Biochemist: The target is a bacterial DUF4256 domain-containing protein, with this sequence: MLSLLKARFEKNVNRHRGLAWADVQAKLEANPEKLWSLQEMDKTGGEPDVVGYDDKTGEYLFYDCSAESPKGRRSVCYDKEALEARKENKPKNSATALAADMGISLLTEEEYRNLQEFGKYDTKTSSWVHTPAAIRKLGGAIFCDRRYGHVFLYHNGADSYYAARGFRGSLRV

The starting binder is a nanobody of 115 residues: QLQLVESGGGLVQAGGSMRLSCAASRNIIHDMVGWHRQAPGKQRELVAKITEYSTGYADSVKGRFTISRDNTKNTVYLQMNSLKVEDTAVYYCAARDPDTTEDYWGQGTQVTVSS

Here is the predicted structure of the unmutated complex.
């Protein structure tokens, strides 16, 4: 896993300007449970990579940086409540339940827009993002994609799901 | 903000059983809670995890270890059966905040498996 992350880090220098791989590696070696979550992100097609460093906490920020929404995390509705409320055609899982089981958080809208500054993501797929309580309590959830060279935020019912919709996560190390 | 206290470690003969407990200072139903172990000279490894939705196990302990919880006591358990000398380690409980992904750790409890 570490050699894979190193190669990805070195290939994508624009994502982590001013950061050194040796420092990232030291944090990962000190935090094997975090490395385990990165393995789950990569295993499901997320291609996680370093996109920042928080000076206040001393933590590196990882996002799923696959070109399209992670393949192993598609065909999910938003959360378990929405999944259990369906009478027919239930998906196998939901975005927030998968994220919890992997030890990661869904990207917020702000984090998703930050990701899109490093490249062109979700040009054929879309990704659920963290849905504020005010929207979710009314039955909805929000997702993002890139179309026509622009990033869009849009909505659907929290119970909806599509083969081309997954989610991207974040992890602090 | 979150305190975790492990208990139940000690000395056991190979083939024996032992149960570890991890008591939390708050409700941890939404946290990812893991049991980790570190043997001398080795890296810390995740051996079992529990979330609100599922459990998972390292291949080395599948079928022998069972993670469970009692949410009324804010406690997570690790039942360890068919213990091997290779299971000798300090066992740590950790809980991950679902929003920040910050980990909170207990002090650890020693498990020693004698042949």
């Amino acid at each position: 896993m570490l050699s894979l992350l190193k190669a990805r880090f070195e290939k994508n220098v624009n994502r982590h300007r001013g950061l050194a791989w040796a420092d990232v590696q030291a944090k990962l070696e000190a935090n094997p449970e975090k490395l385990w979550s990165l393995q789950e992100m990569d295993k499901t097609g997320g291609e996680p990579d370093v996109v920042g460093y928080d000076d206040k906490t001393g933590e590196y920020l990882f996002y799923d940086c696959s070109a399209e929404s992670p393949k192993g995390r598609r065909s999910v509705c938003y959360d378990k409540e929405a999944l259990e409320a369906r009478k027919e055609n239930k998906p196998k899982n939901s975005a927030t339940a998968l994220a919890a089981d992997m030890g990661i958080s869904l990207l917020t809208e702000e984090e998703y827009r930050n990701l899109q500054e490093f490249g062109k993501y979700d040009t054929k797929t879309s990704s659920w993002v963290h849905t504020p309580a005010a929207i979710r309590k009314l039955g909805g959830a929000i997702f993002c994609d890139r179309r026509y060279g622009h990033v869009f935020l849009y909505h659907n019912g929290a119970d909806s799901y599509y083969a081309a919709r997954g989610f991207r996560g974040s992890l602090r190390v | 903000q979150l305190q975790l206290v492990e208990s139940g470690g000690g000395l056991v003969q190979a083939g024996g059983s032992m149960r570890l407990s991890c008591a939390a200072s708050r409700n941890i139903i939404h946290d990812m809670v893991g049991w980790h172990r570190q043997a001398p000279g080795k890296q810390r490894e995740l051996v079992a995890k529990i979330t609100e939705y599922s459990t998972g196990y390292a291949d080395s302990v599948k079928g022998r270890f069972t993670i469970s919880r009692d949410n009324t006591k804010n406690t997570v358990y690790l039942q360890m059966n068919s213990l091997k000398v290779e299971d000798t380690a300090v066992y740590y409980c950790a809980a991950r905040d679902p929003d920040t992904t910050e980990d909170y750790w207990g002090q650890g409890t020693q498990v020693t498996v004698s042949s």

Where do they meet?

Structural biologist: The site includes helical target residues around E33, K34 and W36, another helical stretch from T96 to M102, the G103 to S105 loop, and a strand carrying S170 to R172. The nanobody brings all three CDR loops and some framework. Its numbering is sequential along the chain and follows no antibody scheme. All structures and binding outcomes here are predictions, with no measurements behind them.

Biochemist: Taking the start as the running best, what does T51→K do?

Structural biologist: Computed binding goes down sharply. T51, in CDR2, hydrogen-bonds to the target's D101, and with lysine the nanobody has no reliable placement. A positive charge might seem to suit an aspartate, but lysine is probably too long for a spot that a short hydroxyl side chain already reaches.

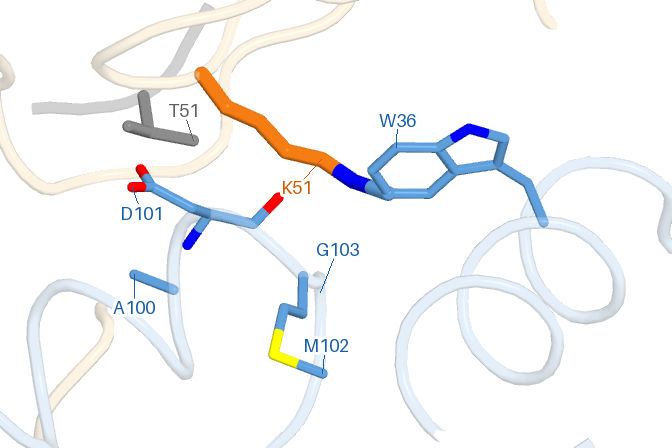
T51→K is shown with the old side chain gray, the new one orange, and target residues including W36 and D101 blue. Dashes in these pictures mark polar contacts in a single prediction; only those that persist from model to model count as bonds in the text.

Biochemist: What about R96→H, in CDR3?

Structural biologist: That mutant scores far below the start. The arginine hydrogen-bonds to the target's S37 and the backbone of E33 and G103, and lies against K34 and G103, despite sharing K34's charge. Histidine leaves the binding mode uncertain, presumably because it lacks the reach and hydrogen-bond donors to span that network.

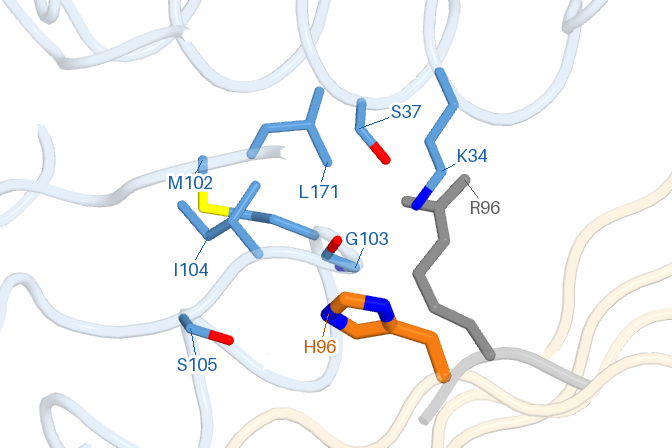
R96→H is shown with target residues including K34, S37 and G103.

Biochemist: And T101→F, in the same loop?

Structural biologist: It is expected to hurt badly. The binder's T101 nestles against the target's I104 and L171, hydrogen-bonds to the backbone of R172, and uses its own backbone to bond with K34. No convincing complex emerges with phenylalanine. Those hydrophobic neighbours may have no room for a ring, and the hydroxyl is lost too.

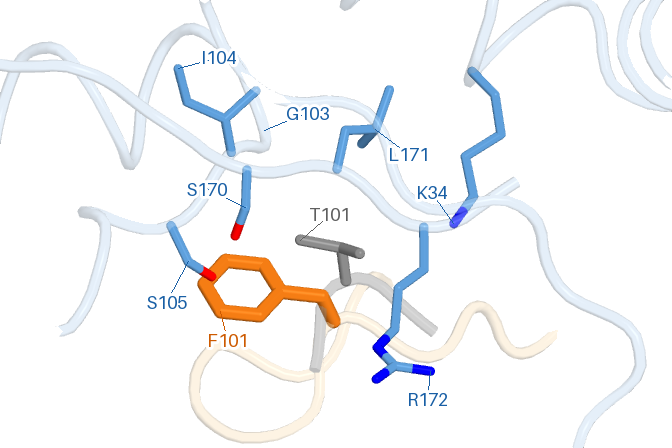
T101→F is laid onto the earlier design's pose, near target I104, L171 and R172.

Biochemist: How does I28→V fare?

Structural biologist: It scores above the start and becomes the running best. This CDR1 side chain loses one carbon, but neither version makes a lasting contact with the target, so the contacts don't explain the gain.

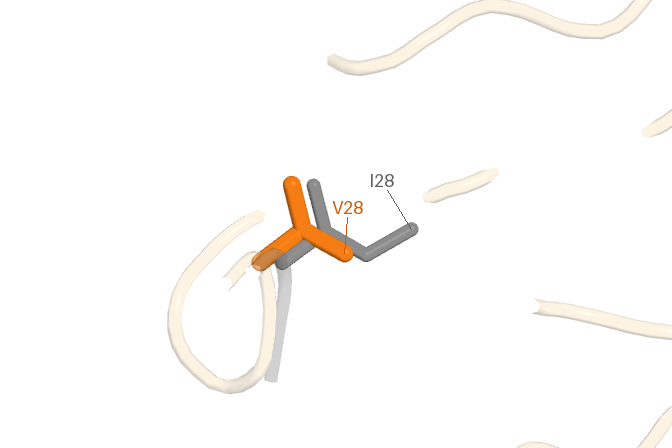
I28→V is shown with no target residue near enough to draw.

Biochemist: With V28 carried forward, what happens with S54→K?

Structural biologist: Computed binding falls steeply. S54 is another CDR2 hydroxyl bonded to the target's D101, and the lysine mutant cannot be placed with confidence. As at position 51, opposite charge seems a poor substitute for a short, well-placed donor.

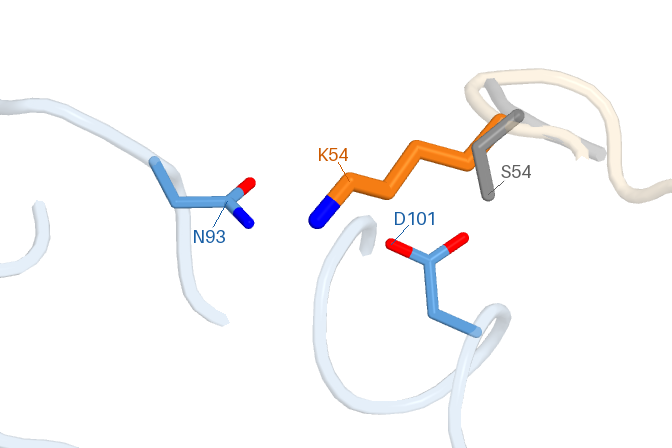
S54→K is shown beside target N93 and D101.

Biochemist: And S54→T?

Structural biologist: This also scores far below the running best. Threonine keeps a hydroxyl, but the modelled complex is too uncertain to show whether the bond to target D101 survives. Its extra methyl may crowd the loop or turn the hydroxyl away.

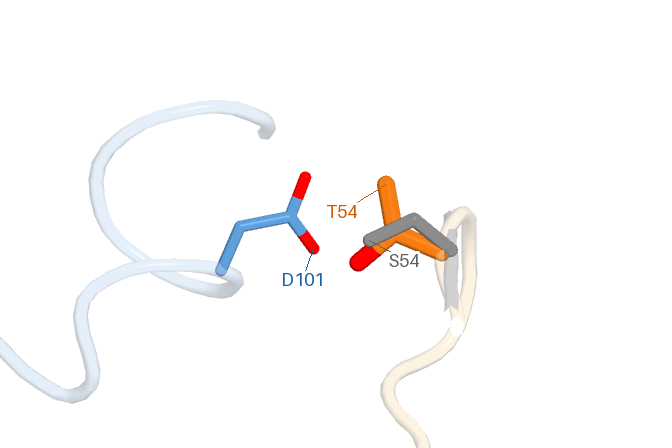
S54→T is overlaid on the earlier design's pose beside target D101.

Biochemist: What does D103→A do?

Structural biologist: It is expected to hurt a great deal. The binder's D103, in CDR3, sits near the target's E33, so removing its negative charge might look like relief from repulsion. Yet the alanine mutant has no dependable pose. That contact doesn't explain the loss; perhaps the aspartate supports the shape of CDR3.

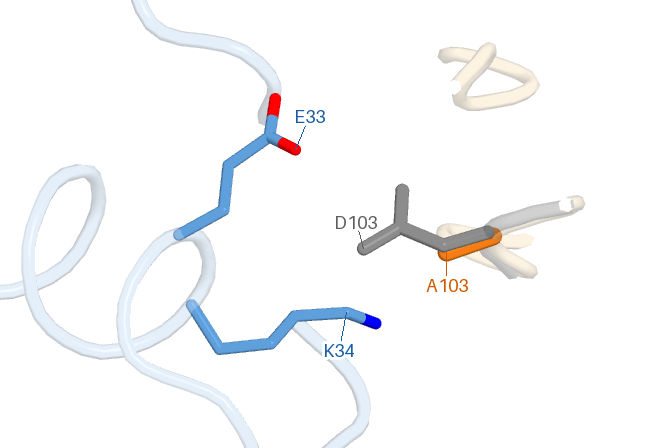
D103→A is laid onto the earlier design's pose, with target E33 and K34.

Biochemist: How about D99→G?

Structural biologist: Computed binding drops a long way. D99, also in CDR3, bonds through its backbone to the target's S105. Glycine has the same backbone groups, but the mutant's position on the target is unresolved. Added flexibility may make that backbone harder to hold in place.

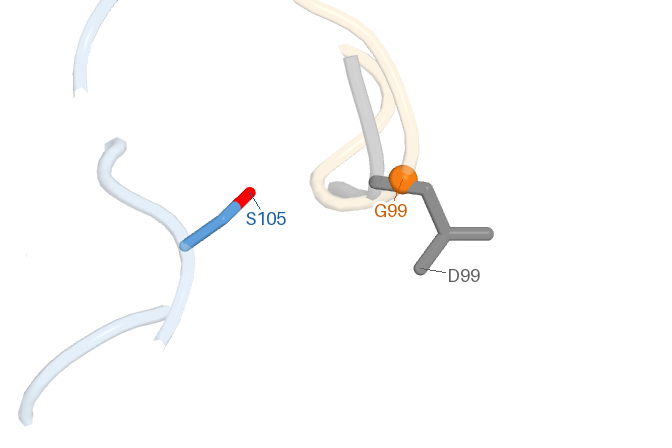
D99→G is superimposed on the earlier design's pose near target S105.

Biochemist: What comes of T101→S?

Structural biologist: The mutant scores far below the running best, and its placement is unreliable. Serine retains the hydroxyl but lacks the methyl that probably helps threonine fit against target I104 and L171. Taken with phenylalanine, this suggests a position sensitive to size in both directions.

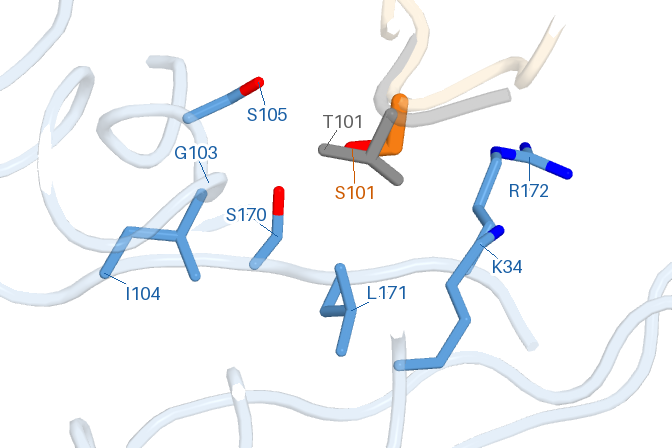
T101→S is shown among target residues including K34, I104, L171 and R172.

Biochemist: And D31→Y, in CDR1?

Structural biologist: Computed binding goes up, making this the running best. Neither aspartate nor tyrosine touches the target consistently, and the binder's framework H36 loses its contact with target E33. The mutation trades a negative charge for an aromatic ring, but the contacts don't reveal why that is favored.

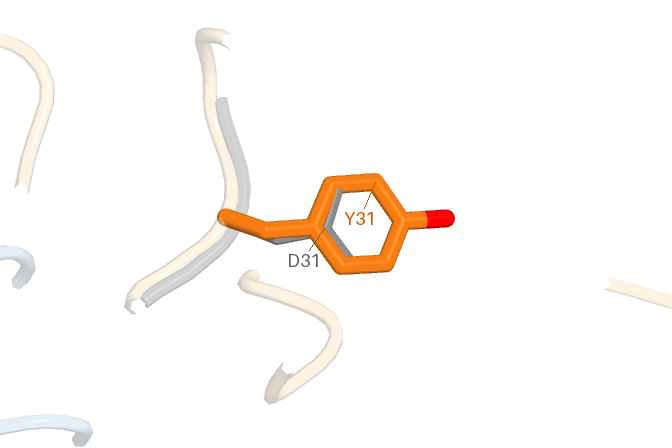
D31→Y is shown without target residues, none being close enough to draw.

Biochemist: With V28 and Y31 in place, what does R96→Y do?

Structural biologist: It is expected to hurt severely. Arginine's hydrogen bonds to target E33, S37 and G103 give way to a complex with no well-defined arrangement. Like histidine, tyrosine probably cannot imitate a flexible chain tipped with several donors.

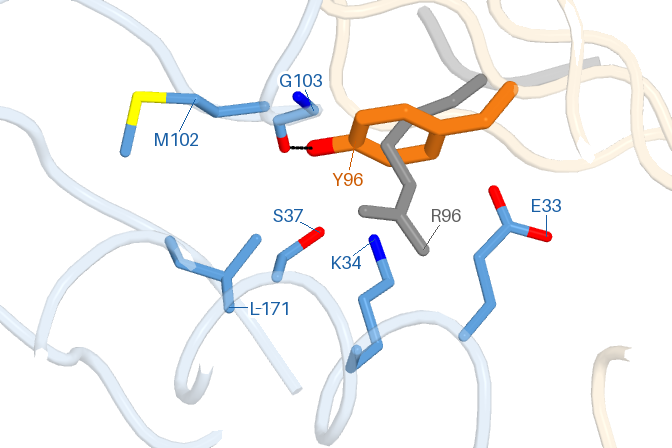
R96→Y is shown with target residues including E33, K34, S37 and G103.

Biochemist: What about M32→F?

Structural biologist: This one scores above the running best and replaces it. Methionine at this CDR1 position rests against the target's W36 and G103. Phenylalanine keeps both contacts and also reaches D101 and M102, while the binder's K49 gains a salt bridge to target D101. The broad, rigid ring plausibly covers the surface beside the tryptophan more fully.

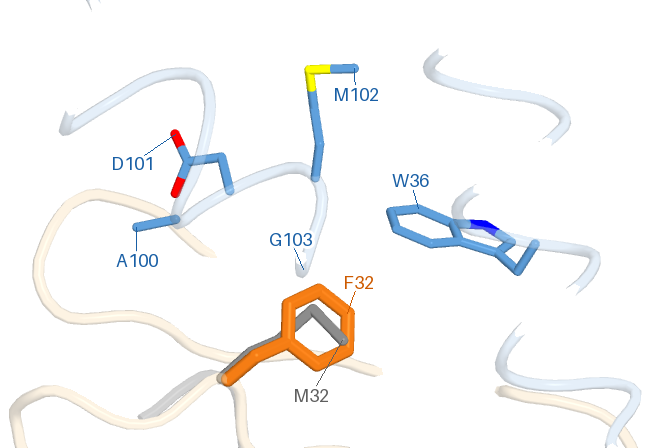
M32→F is shown with target W36 and A100 through G103.

Biochemist: On the design carrying V28, Y31 and F32, how does D103→K do?

Structural biologist: Computed binding goes far down. Where aspartate faced a like charge, lysine lies against target E33 and forms a salt bridge with it. However, the nanobody shifts: F32 loses target D101 and M102, and framework Q43 loses its hydrogen bond to the backbone of target E29. The new charge pair seems to cost more elsewhere than it gains locally.

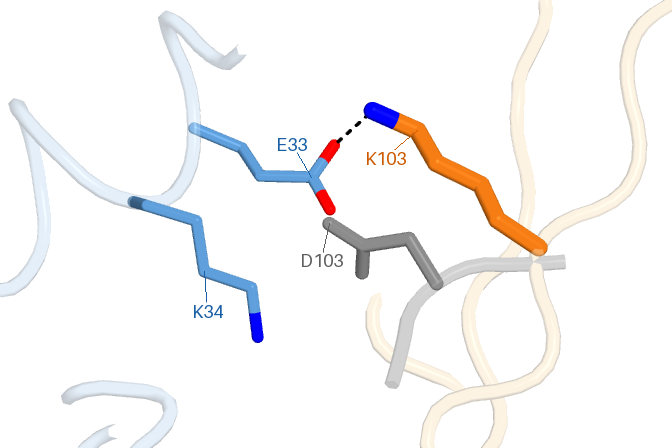
D103→K is shown beside target E33 and K34.

Biochemist: What does T51→K do in this background?

Structural biologist: It scores far below the running best. Threonine still bonds to target D101, and lysine again yields no trustworthy placement, so the accumulated mutations apparently do nothing to accommodate it.

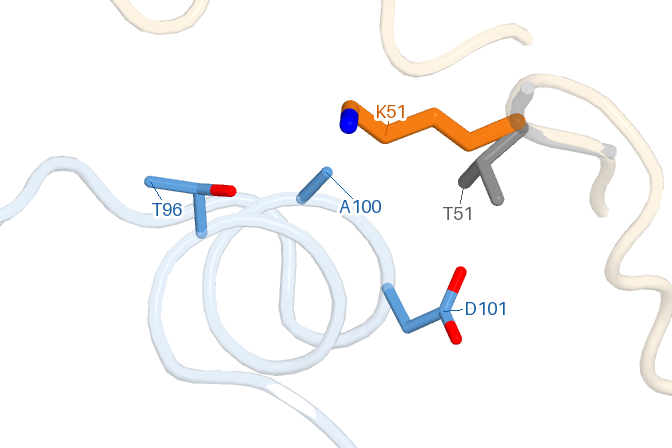
T51→K is laid onto the earlier design's pose near target T96, A100 and D101.

Biochemist: And R96→Y, now that F32 is present?

Structural biologist: Again it is expected to hurt greatly. This time there is a pose to inspect: tyrosine only grazes target K34 and G103, and arginine's hydrogen bonds are gone. The binder's T101 also loses its hold on target K34, I104 and L171, suggesting that R96 helps seat more of CDR3 than itself.

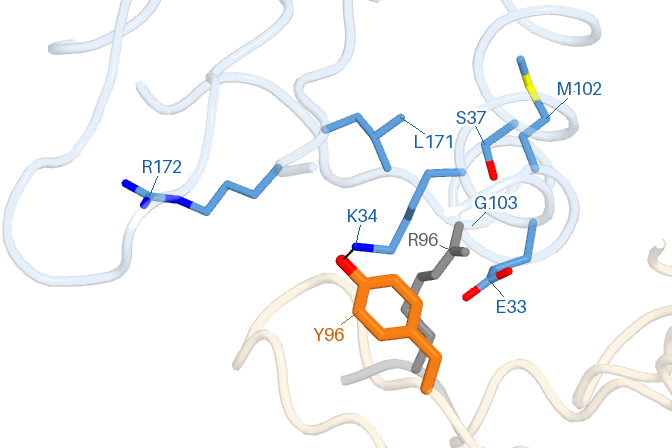
R96→Y is shown among target residues including K34, G103 and L171.

Biochemist: How does S54→G compare?

Structural biologist: Far below the running best is where it scores. Glycine has no hydroxyl, and the hydrogen bond to target D101 dwindles to a faint contact. With lysine and threonine also disfavored, this position seems to need both serine's hydroxyl and its small size.

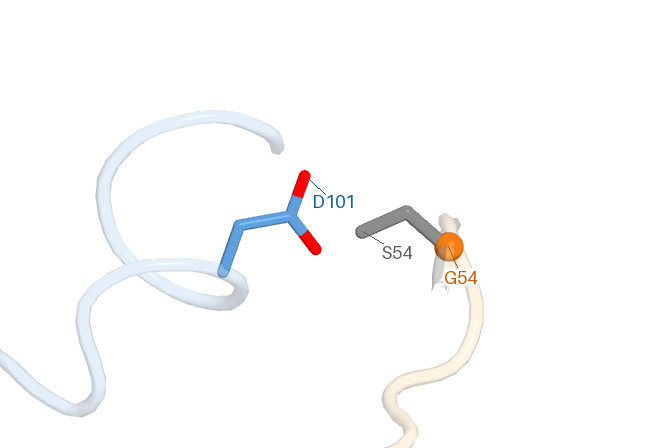
S54→G is shown next to target D101.

Biochemist: What happens with T101→K?

Structural biologist: Computed binding goes down heavily. Lysine makes a salt bridge with target E111 and a hydrogen bond to S170, but lies against the like-charged R172, and threonine's contacts with K34, I104 and L171 disappear. The binder's D103 pairs with target K34 and swaps proximity to E33 for E59. Meanwhile R96 stops resting against target G103, and D99 loses its backbone bond to target S105. The new polar contacts apparently cannot replace the close fit of CDR3.

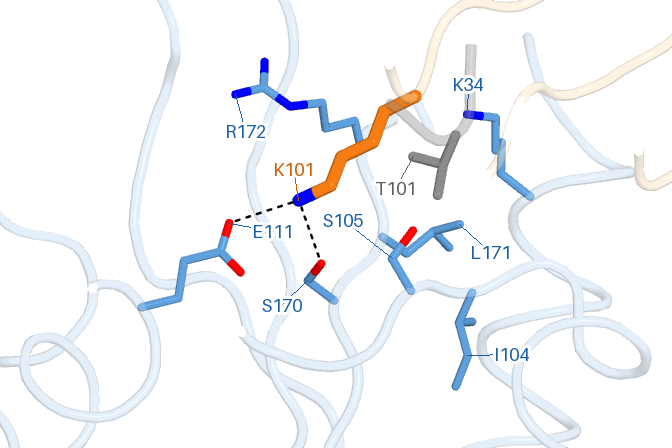
T101→K is shown with target residues including E111, S170 and R172.

Biochemist: Which design ranks highest overall?

Structural biologist: The I28→V/D31→Y/M32→F mutant, which scores far above the start and has a confidently predicted interface. Its sequence is: QLQLVESGGGLVQAGGSMRLSCAASRNVIHYFVGWHRQAPGKQRELVAKITEYSTGYADSVKGRFTISRDNTKNTVYLQMNSLKVEDTAVYYCAARDPDTTEDYWGQGTQVTVSS

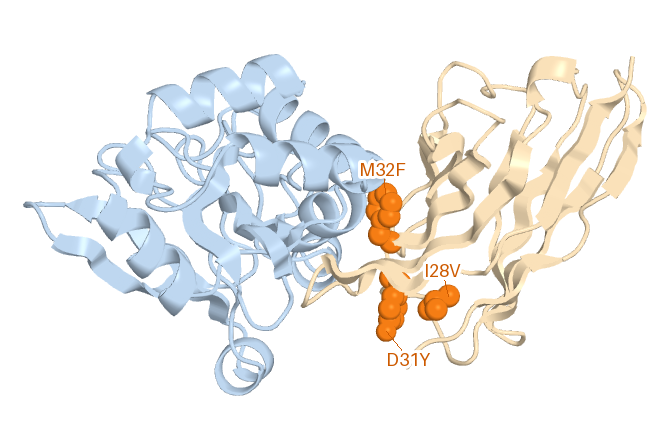
The whole complex is shown with the target pale blue, the binder pale orange, and the side chains from I28→V/D31→Y/M32→F as orange spheres.

Biochemist: So what does this target want from a binder?

Structural biologist: The predictions favor short hydroxyl side chains around the target's D101, threonine at binder position 51 and serine at 54, with K49 supplying the positive charge. Beside target W36 they prefer phenylalanine to methionine at 32. In CDR3 they favor arginine at 96 for its hydrogen-bond network, threonine at 101 against target I104 and L171, and keeping the aspartates at 99 and 103. V28 and Y31 are favored without any steady contact to account for it.

The binder's Y53 also lies against target K80, A97 and A100, and framework H36, Q43, R44, L46 and W105 meet the stretch from target E29 to W36, though no mutant tests their importance.

The predictions disfavor lysine at 51, 54, 101 or 103, even where it forms a salt bridge, along with rings at 96 or 101 and glycine at 54 or 99. Even exchanging serine and threonine at 54 or 101 is expected to hurt badly, so exact fit appears to matter more here than adding an opposite charge.